# A nanobody against a Capnocytophaga DUF2007 protein

Our starting design was a nanobody with no reliably predicted way of sitting on its target, a DUF2007 domain-containing protein from Capnocytophaga.

The target: MKTELKKLYEGDLSTVTLLKAALEAVEITPIVKDPMASATIAGYGALGGAQQVFVFEDQWEQATTILRELNLNEG

The starting nanobody: QVQLQESGGGLVQPGGSLRLSCAASGSISSANTMGWYRQDPGKGRELVALIGIRGFLIYAGSVKGRFTISRDNAKNTVYLEMSSLKPEDTAVYYCNAFSRYSPSPGEQFWGQGTQVTVSS

Here is the predicted structure of the unmutated complex.
């Protein structure tokens, strides 16, 4: 079974918040990670640190379609 | 400075209809993704509908089939046509715009909200 997490997107907090809301509207619950944050600076890390969005492999096609339609797949 | 102005909220009976409008002014370009969120008292803000620059549509499951989002890119205006309204649709509805090219990339803009009340 394909249960592997794959990184869908990396970006700032406001963009990730939009992407998460869009994915949740289609019943995908992404896993969001802040690789620059520690427990003691988690709030501080949101100021400019990249947020990483992961989805499971079987959600990949739908998730990448949403990414594309939100114009977040450039560069 | 970007400003979003909602209008069209009000009190309606169950089964009724309303049309919400959100006009964007300032430096928001037609490349922005726009949408509607709503918030019940004591709860978080939830996405109702989104529309992308190419017309891509996302609806929350609870409103699919009853609400229609549309956009006039020439006017930077987004609409939410709500039909078959239910008491559980009672909420403050907020317009949202997401910009990739404003003074800070990734900025979100919110309106002040418009109250929709569906009387029981």
């Amino acid at each position: 079974m394909k249960t592997e997490l794959k990184k869908l997107y990396e970006g700032d907090l406001s963009t990730v918040t939009l992407l998460k809301a869009a994915l949740e509207a289609v019943e995908i619950t992404p896993i969001v990670k802040d690789p620059m944050a520690s427990a003691t600076i988690a709030g501080y890390g949101a100021l400019g640190g990249a947020q990483q969005v992961f989805v499971f492999e079987d959600q990949w096609e739908q998730a990448t379609t949403i990414l594309r339609e939100l114009n977040l797949n450039e560069g | 400075q970007v400003q979003l102005q909602e209008s069209g909220g009000g009190l309606v009976q169950p089964g009724g209809s309303l049309r919400l409008s959100c006009a964007a002014s300032g430096s928001i370009s037609s490349a922005n993704t726009m949408g509607w969120y709503r918030q019940d008292p004591g709860k978080g803000r939830e996405l109702v509908a989104l529309i992308g620059i190419r017309g891509f549509l996302i609806y929350a499951g609870s409103v699919k089939g009853r609400f229609t989002i549309s956009r006039d890119n020439a006017k930077n205006t987004v609409y939410l046509e709500m039909s078959s309204l239910k008491p559980e649709d009672t909420a403050v509805y907020y317009c949202n715009a997401f910009s990739r090219y404003s003074p800070s990339p990734g900025e979100q803009f919110w309106g002040q909200g418009t109250q929709v009340t569906v009387s029981s």

All structures and outcomes here came from computation, and real binding may differ. Residues were numbered sequentially along each chain, without an antibody numbering scheme. Each mutant was made from, and compared with, the best design so far.

## R54K+I58M+Y59T+Q108H

R54K+I58M+Y59T+Q108H ranked about level with the start. Neither these CDR2 changes nor the histidine in CDR3 settled the nanobody into a pose, so we kept the original.

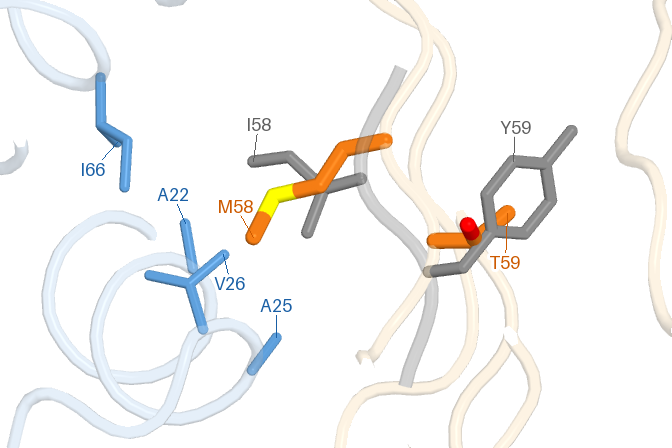
I58M+Y59T, with old side chains in gray, new ones in orange, and target A22, A25, V26 and I66 in blue. The close-ups each come from a single predicted structure, whose polar contacts are dashed; the discussion ignores those that don't recur across predictions.

## F98K+P105G

F98K+P105G ranked lower. CDR3 gave up an aromatic ring and a rigid proline, but with placement still uncertain, no contact could explain the drop.

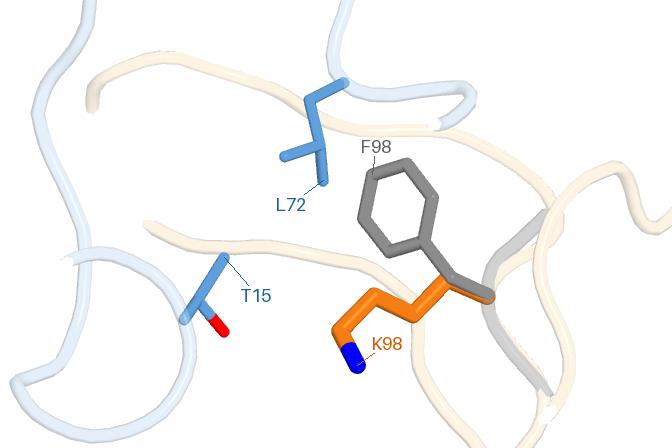
F98K near target T15 and L72, with the old binder overlaid on the new pose.

## M34R+F98Y

For M34R+F98Y, the predicted effect was neutral. CDR1 gained a charge and the CDR3 ring a hydroxyl, yet the pose stayed unresolved.

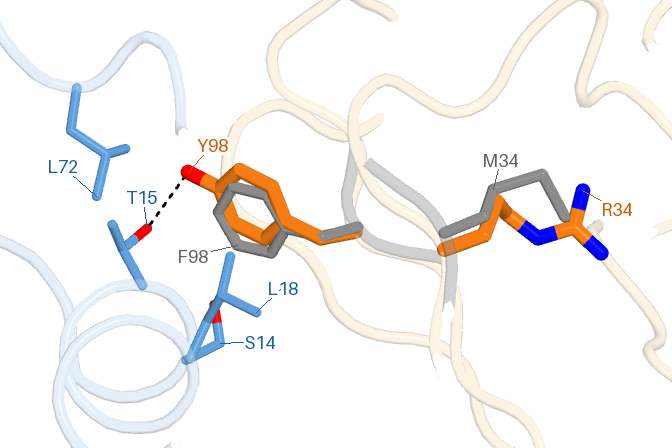
M34R+F98Y with target S14, T15, L18 and L72.

## G52T+S99I

G52T+S99I was a far better predicted binder and became the best design so far. The nanobody now had a definite pose. In CDR2, T52 grazed target E69 and L70, while I99 in CDR3 made no consistent contact. Such sparse contact hardly explained the gain. Both new residues were beta-branched and may have steadied their loops, but neither could be credited alone.

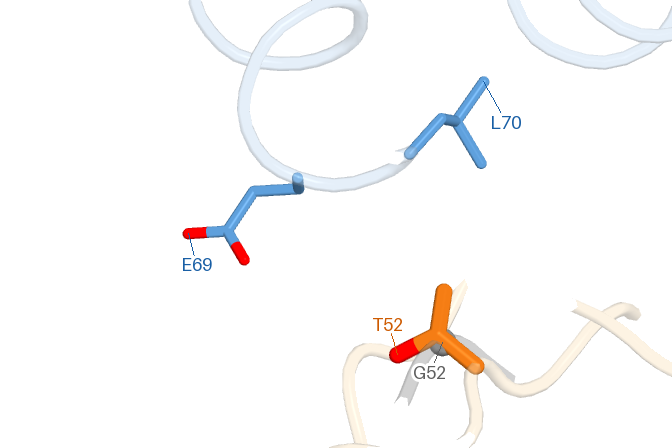
G52T beside target E69 and L70.

## T52H+Y59W+P105A+G106R

T52H+Y59W+P105A+G106R ranked far lower, and the pose became uncertain again. In CDR3, P105 had rested against target D12, and the G106 backbone had hydrogen-bonded to target D12 and S14. Disturbing that turn could have been costly, as could enlarging the CDR2 residues that brushed target E69, L70 and A25.

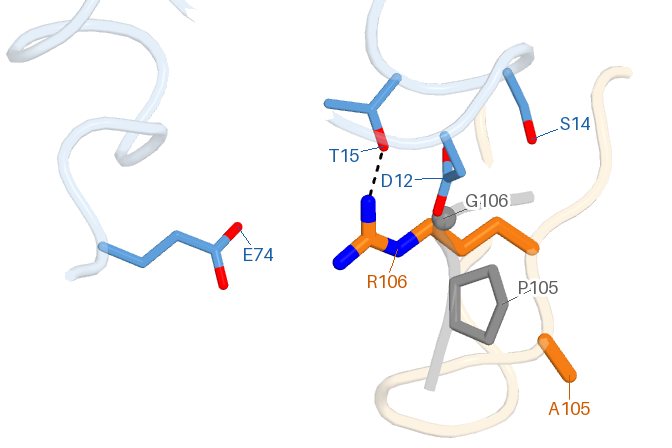
P105A+G106R with target D12, S14, T15 and E74.

## L50Y+R100I

The predicted effect of L50Y+R100I was strongly negative. No dependable pose remained. In CDR2, L50 had packed against target L70, where tyrosine may have been too bulky. In CDR3, R100 had formed a salt bridge with target E74 and a hydrogen bond to the target's N71 backbone, which isoleucine's side chain could not replace.

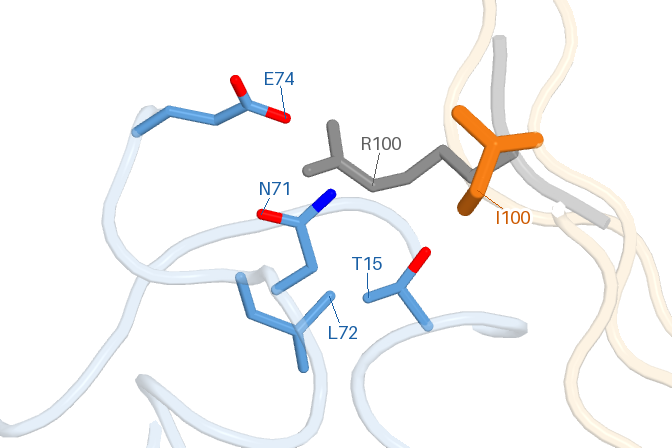
R100I overlaid on the earlier pose, near target T15, N71, L72 and E74.

## A31I+S102R

A31I+S102R left the ranking essentially unchanged and was set aside. CDR1 position 31 had no lasting target contact either way. R102 reached the backbone of target E74, which serine had not, but the new hydrogen bond brought no net benefit.

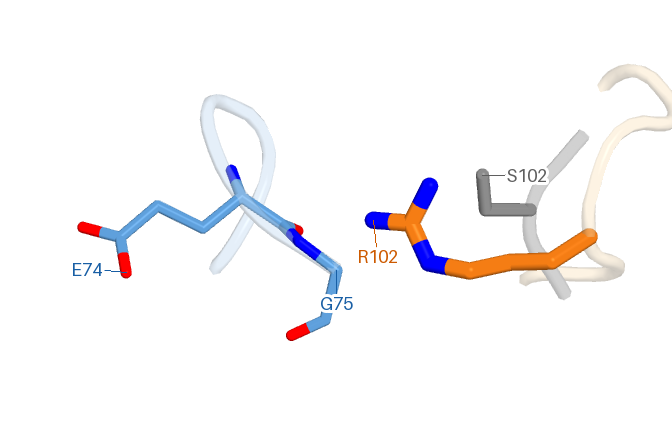
S102R with target E74 and G75.

## Y59R+R100Y+G106T+E107R

Y59R+R100Y+G106T+E107R was a much poorer predicted binder. Y100 hydrogen-bonded to the backbone of target L70, but arginine's salt bridge was gone. Binder positions 59, 106 and 107 lost touch with the target, and the unchanged Q108 lost its hydrogen bonding to target S14. This suggested that CDR3 had let go of the start of the target helix.

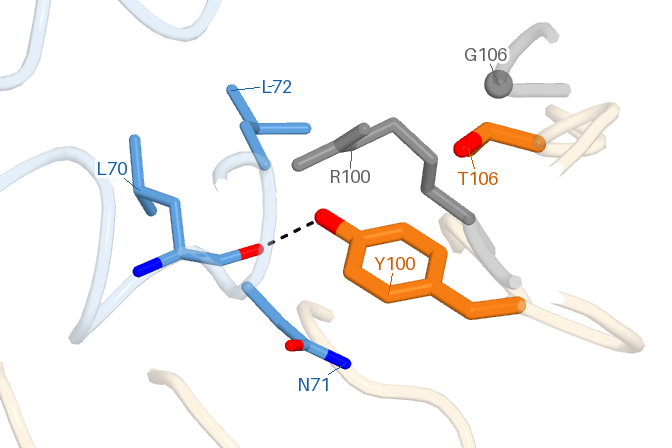
R100Y+G106T near target L70, N71 and L72, with the old binder overlaid on the new pose.

## F56H+G106R

F56H+G106R ranked lower. In CDR2, H56 kept phenylalanine's packing against target E69 and added a hydrogen bond to its backbone. R106 bonded to target S14 and T15, but no longer to D12. Elsewhere, binder I58 moved from target A22 to L70, F98 left target T15, and the Q108 backbone released target S14. The new contacts apparently did not repay this rearrangement.

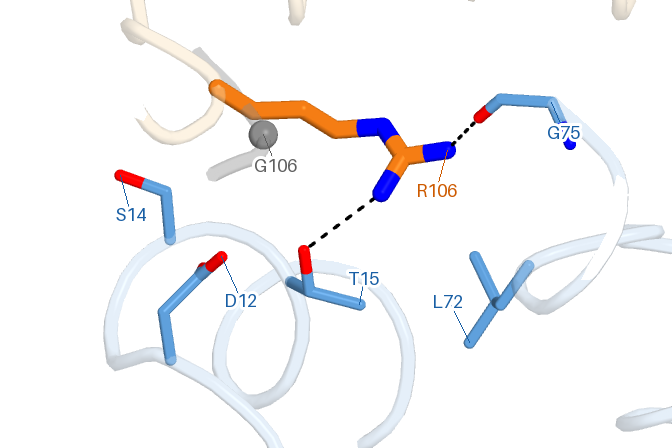
G106R with target D12, S14, T15, L72 and G75.

## F98G+E107Q

With F98G+E107Q, the ranking fell sharply. The model could no longer place the nanobody. F98 had covered target T15 and L18, whereas E107 had only skimmed target S14, so losing the ring was the likelier cause.

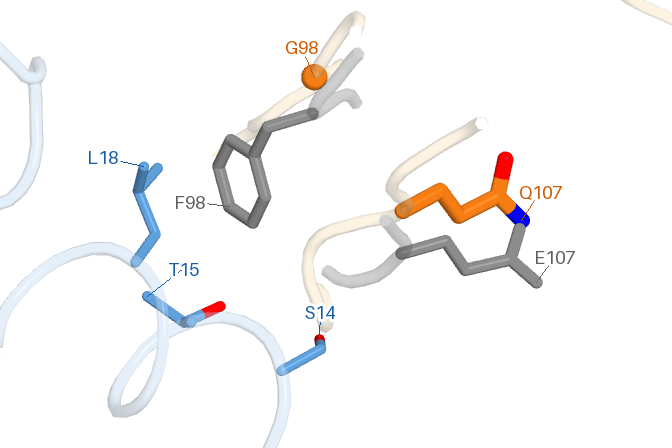
F98G+E107Q with target S14, T15 and L18.

## T33F+I58F+R100H+E107N

T33F+I58F+R100H+E107N also ranked far lower. It had no reliable pose. T33 in CDR1 had lightly touched target L18 and L70, and I58 had sat against target A22 and I66. Rings may have crowded these helical surfaces, while the shorter, mostly neutral H100 was a poor stand-in for arginine's salt bridge.

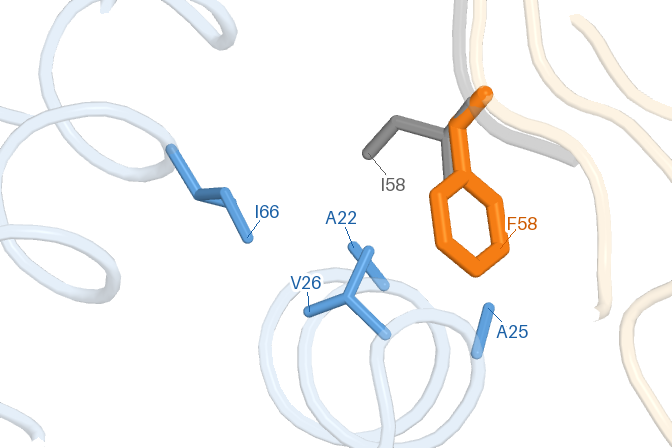
I58F overlaid on the earlier pose, near target A22, A25, V26 and I66.

## L50V+F98Q+R100Y+Q108N

L50V+F98Q+R100Y+Q108N had a large negative predicted effect. Again the pose dissolved. The substitutions shortened the side chains facing target L70 and S14, removed the ring on target L18, and took away the charge paired with target E74. Any of these might have contributed.

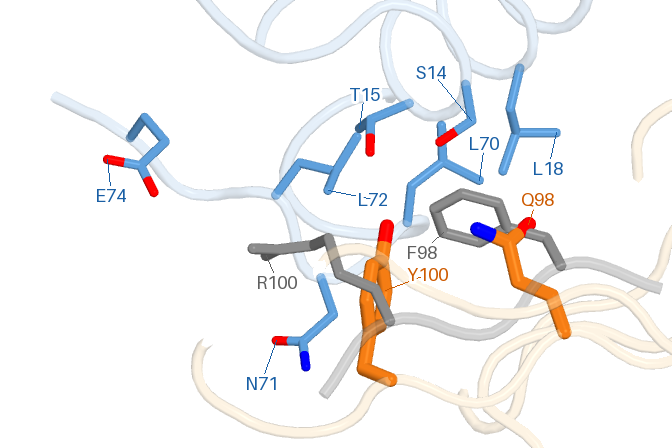
F98Q+R100Y with target S14, T15, L18, L70, N71, L72 and E74.

## T33V+I58L

T33V+I58L ranked higher and was carried forward. Swapping threonine's hydroxyl for a methyl let V33 pack properly against target L18. L58 kept target A22 and exchanged I66 for V26. The framework joined in, with L47 meeting target A22 and G61 forming a backbone-to-backbone hydrogen bond with target A25. Modest aliphatic side chains seemed to seat the nanobody better on this nonpolar helix face.

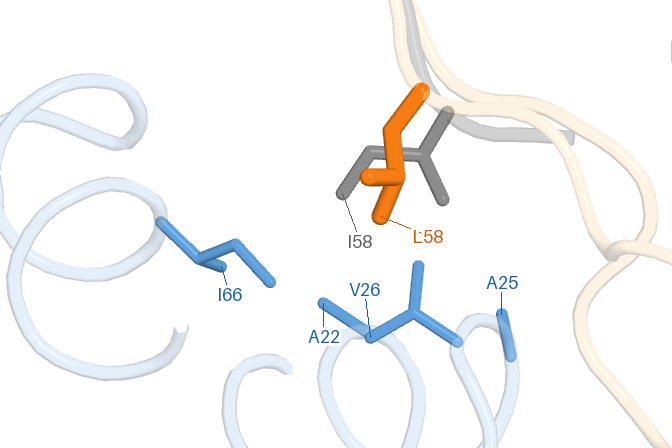
I58L with target A22, A25, V26 and I66.

## R100K+S102R+P103G+Q108H

R100K+S102R+P103G+Q108H was a better predicted binder and took over as the best design so far. R100, which by then contacted target Y9 and L72, gave way to a lysine salt-bridged to target D12. H108 retained a hydrogen bond to the target's S14 backbone and packed against S14 and L18, while binder F98 also reached target S14. R102 newly leaned on target G75, and position 103 stayed clear of the target. Charge pairing and closer packing plausibly helped, though no substitution was tested alone.

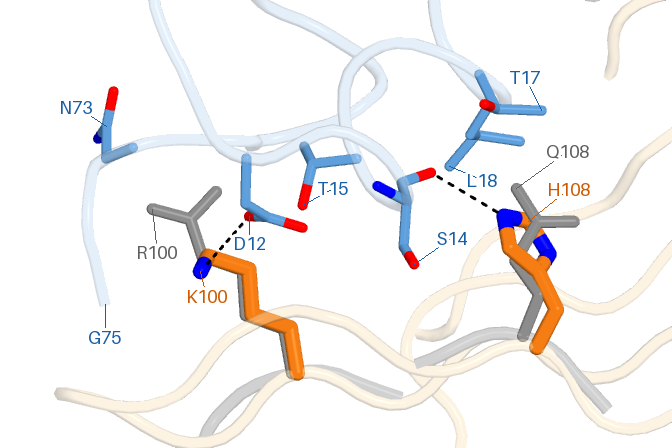
R100K+Q108H with target D12, S14, T15, T17, L18, N73 and G75.

## T52S+F98L

T52S+F98L ranked much lower. Lacking threonine's methyl, S52 traded packing on target L70 for a hydrogen bond to the target's E69 backbone. L98 only brushed target S14, T15, L18 and L72, where phenylalanine had lain firmly on S14, T15 and L18. Framework Y37 and A60 also lost target A21 and A25, respectively. The smaller side chains appeared to loosen the whole fit.

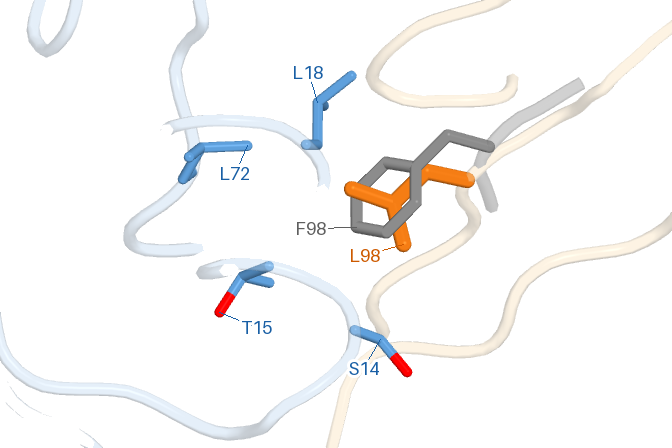
F98L with target S14, T15, L18 and L72.

## K100Y+P105K

The predicted effect of K100Y+P105K was negative. Y100 packed against target L72 and E74 and bonded to their backbones, but gave up the salt bridge to target D12. K105 lay against D12, as proline had, without restoring that bridge. New backbone hydrogen bonds, from binder S104 to target D12 and T15 and from G106 to target T15, seemingly could not compensate.

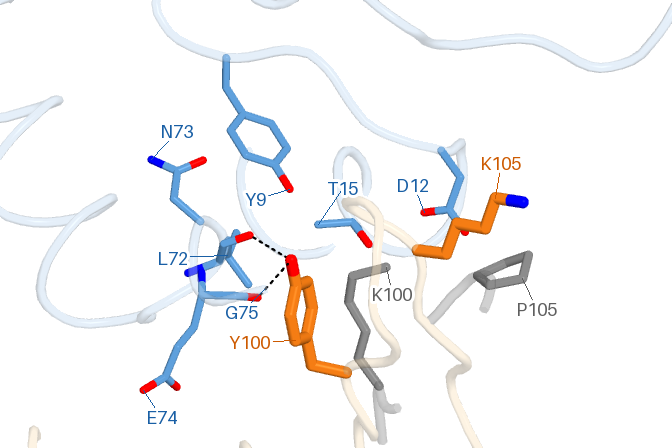
K100Y+P105K with target Y9, D12, T15, L72, N73, E74 and G75.

## L50I+F56L

L50I+F56L was a far poorer predicted binder. L56 still packed against target E69, but I50 switched from target L70 to L18. Framework Y37 lost target A21, and L47 lost target A22 and A25, although binder K64 gained a hydrogen bond to the A25 backbone. Even these conservative changes seemed enough to tilt the framework away from the helix.

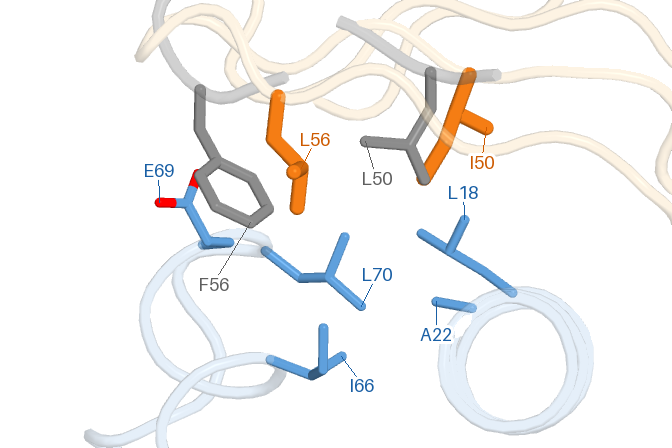
L50I+F56L with target L18, A22, I66, E69 and L70.

## The final design and what the predictions favored

The best design overall combined G52T+S99I, T33V+I58L and R100K+S102R+P103G+Q108H. It ranked far higher than the start and had a confidently predicted interface.

Its sequence: QVQLQESGGGLVQPGGSLRLSCAASGSISSANVMGWYRQDPGKGRELVALITIRGFLLYAGSVKGRFTISRDNAKNTVYLEMSSLKPEDTAVYYCNAFIKYRGSPGEHFWGQGTQVTVSS

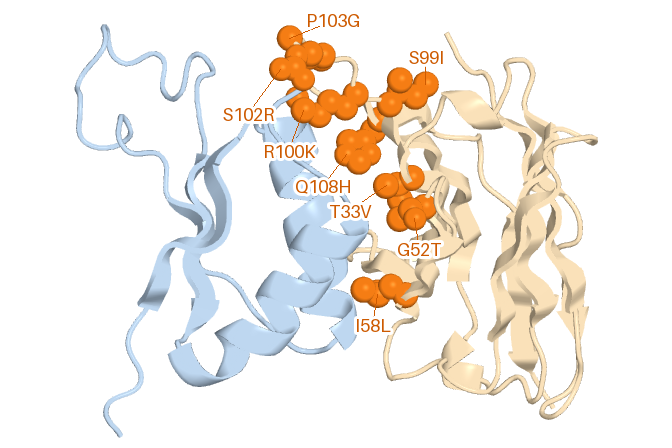
The final complex, with the target in pale blue, the binder in pale orange, and side chains that differ from the start as orange spheres.

The predictions favored close, largely nonpolar packing along the target helix from S14 to V26. On the binder, that meant an aromatic F98 over target S14, T15 and L18, with V33 and H108 also on L18. Further along, L58 and framework Y37, L47, A60 and G61 covered target A21, A22, A25 and V26. On the other helix, target L70 suited the binder's L50 and T52, and target E69 suited F56.

Around target D12 and S14, the favored partners were polar: a positive side chain at binder position 100, best seen with lysine, and backbone hydrogen bonds from glycine 106.

The changes to avoid, all judged in combination with others, were removing the ring at 98 or the charge at 100, adding a side chain at 106, putting rings at 33 or 58, and replacing L50, T52 or F56. Extra hydrogen bonds did not rescue mutants that gave up this packing or charge pairing.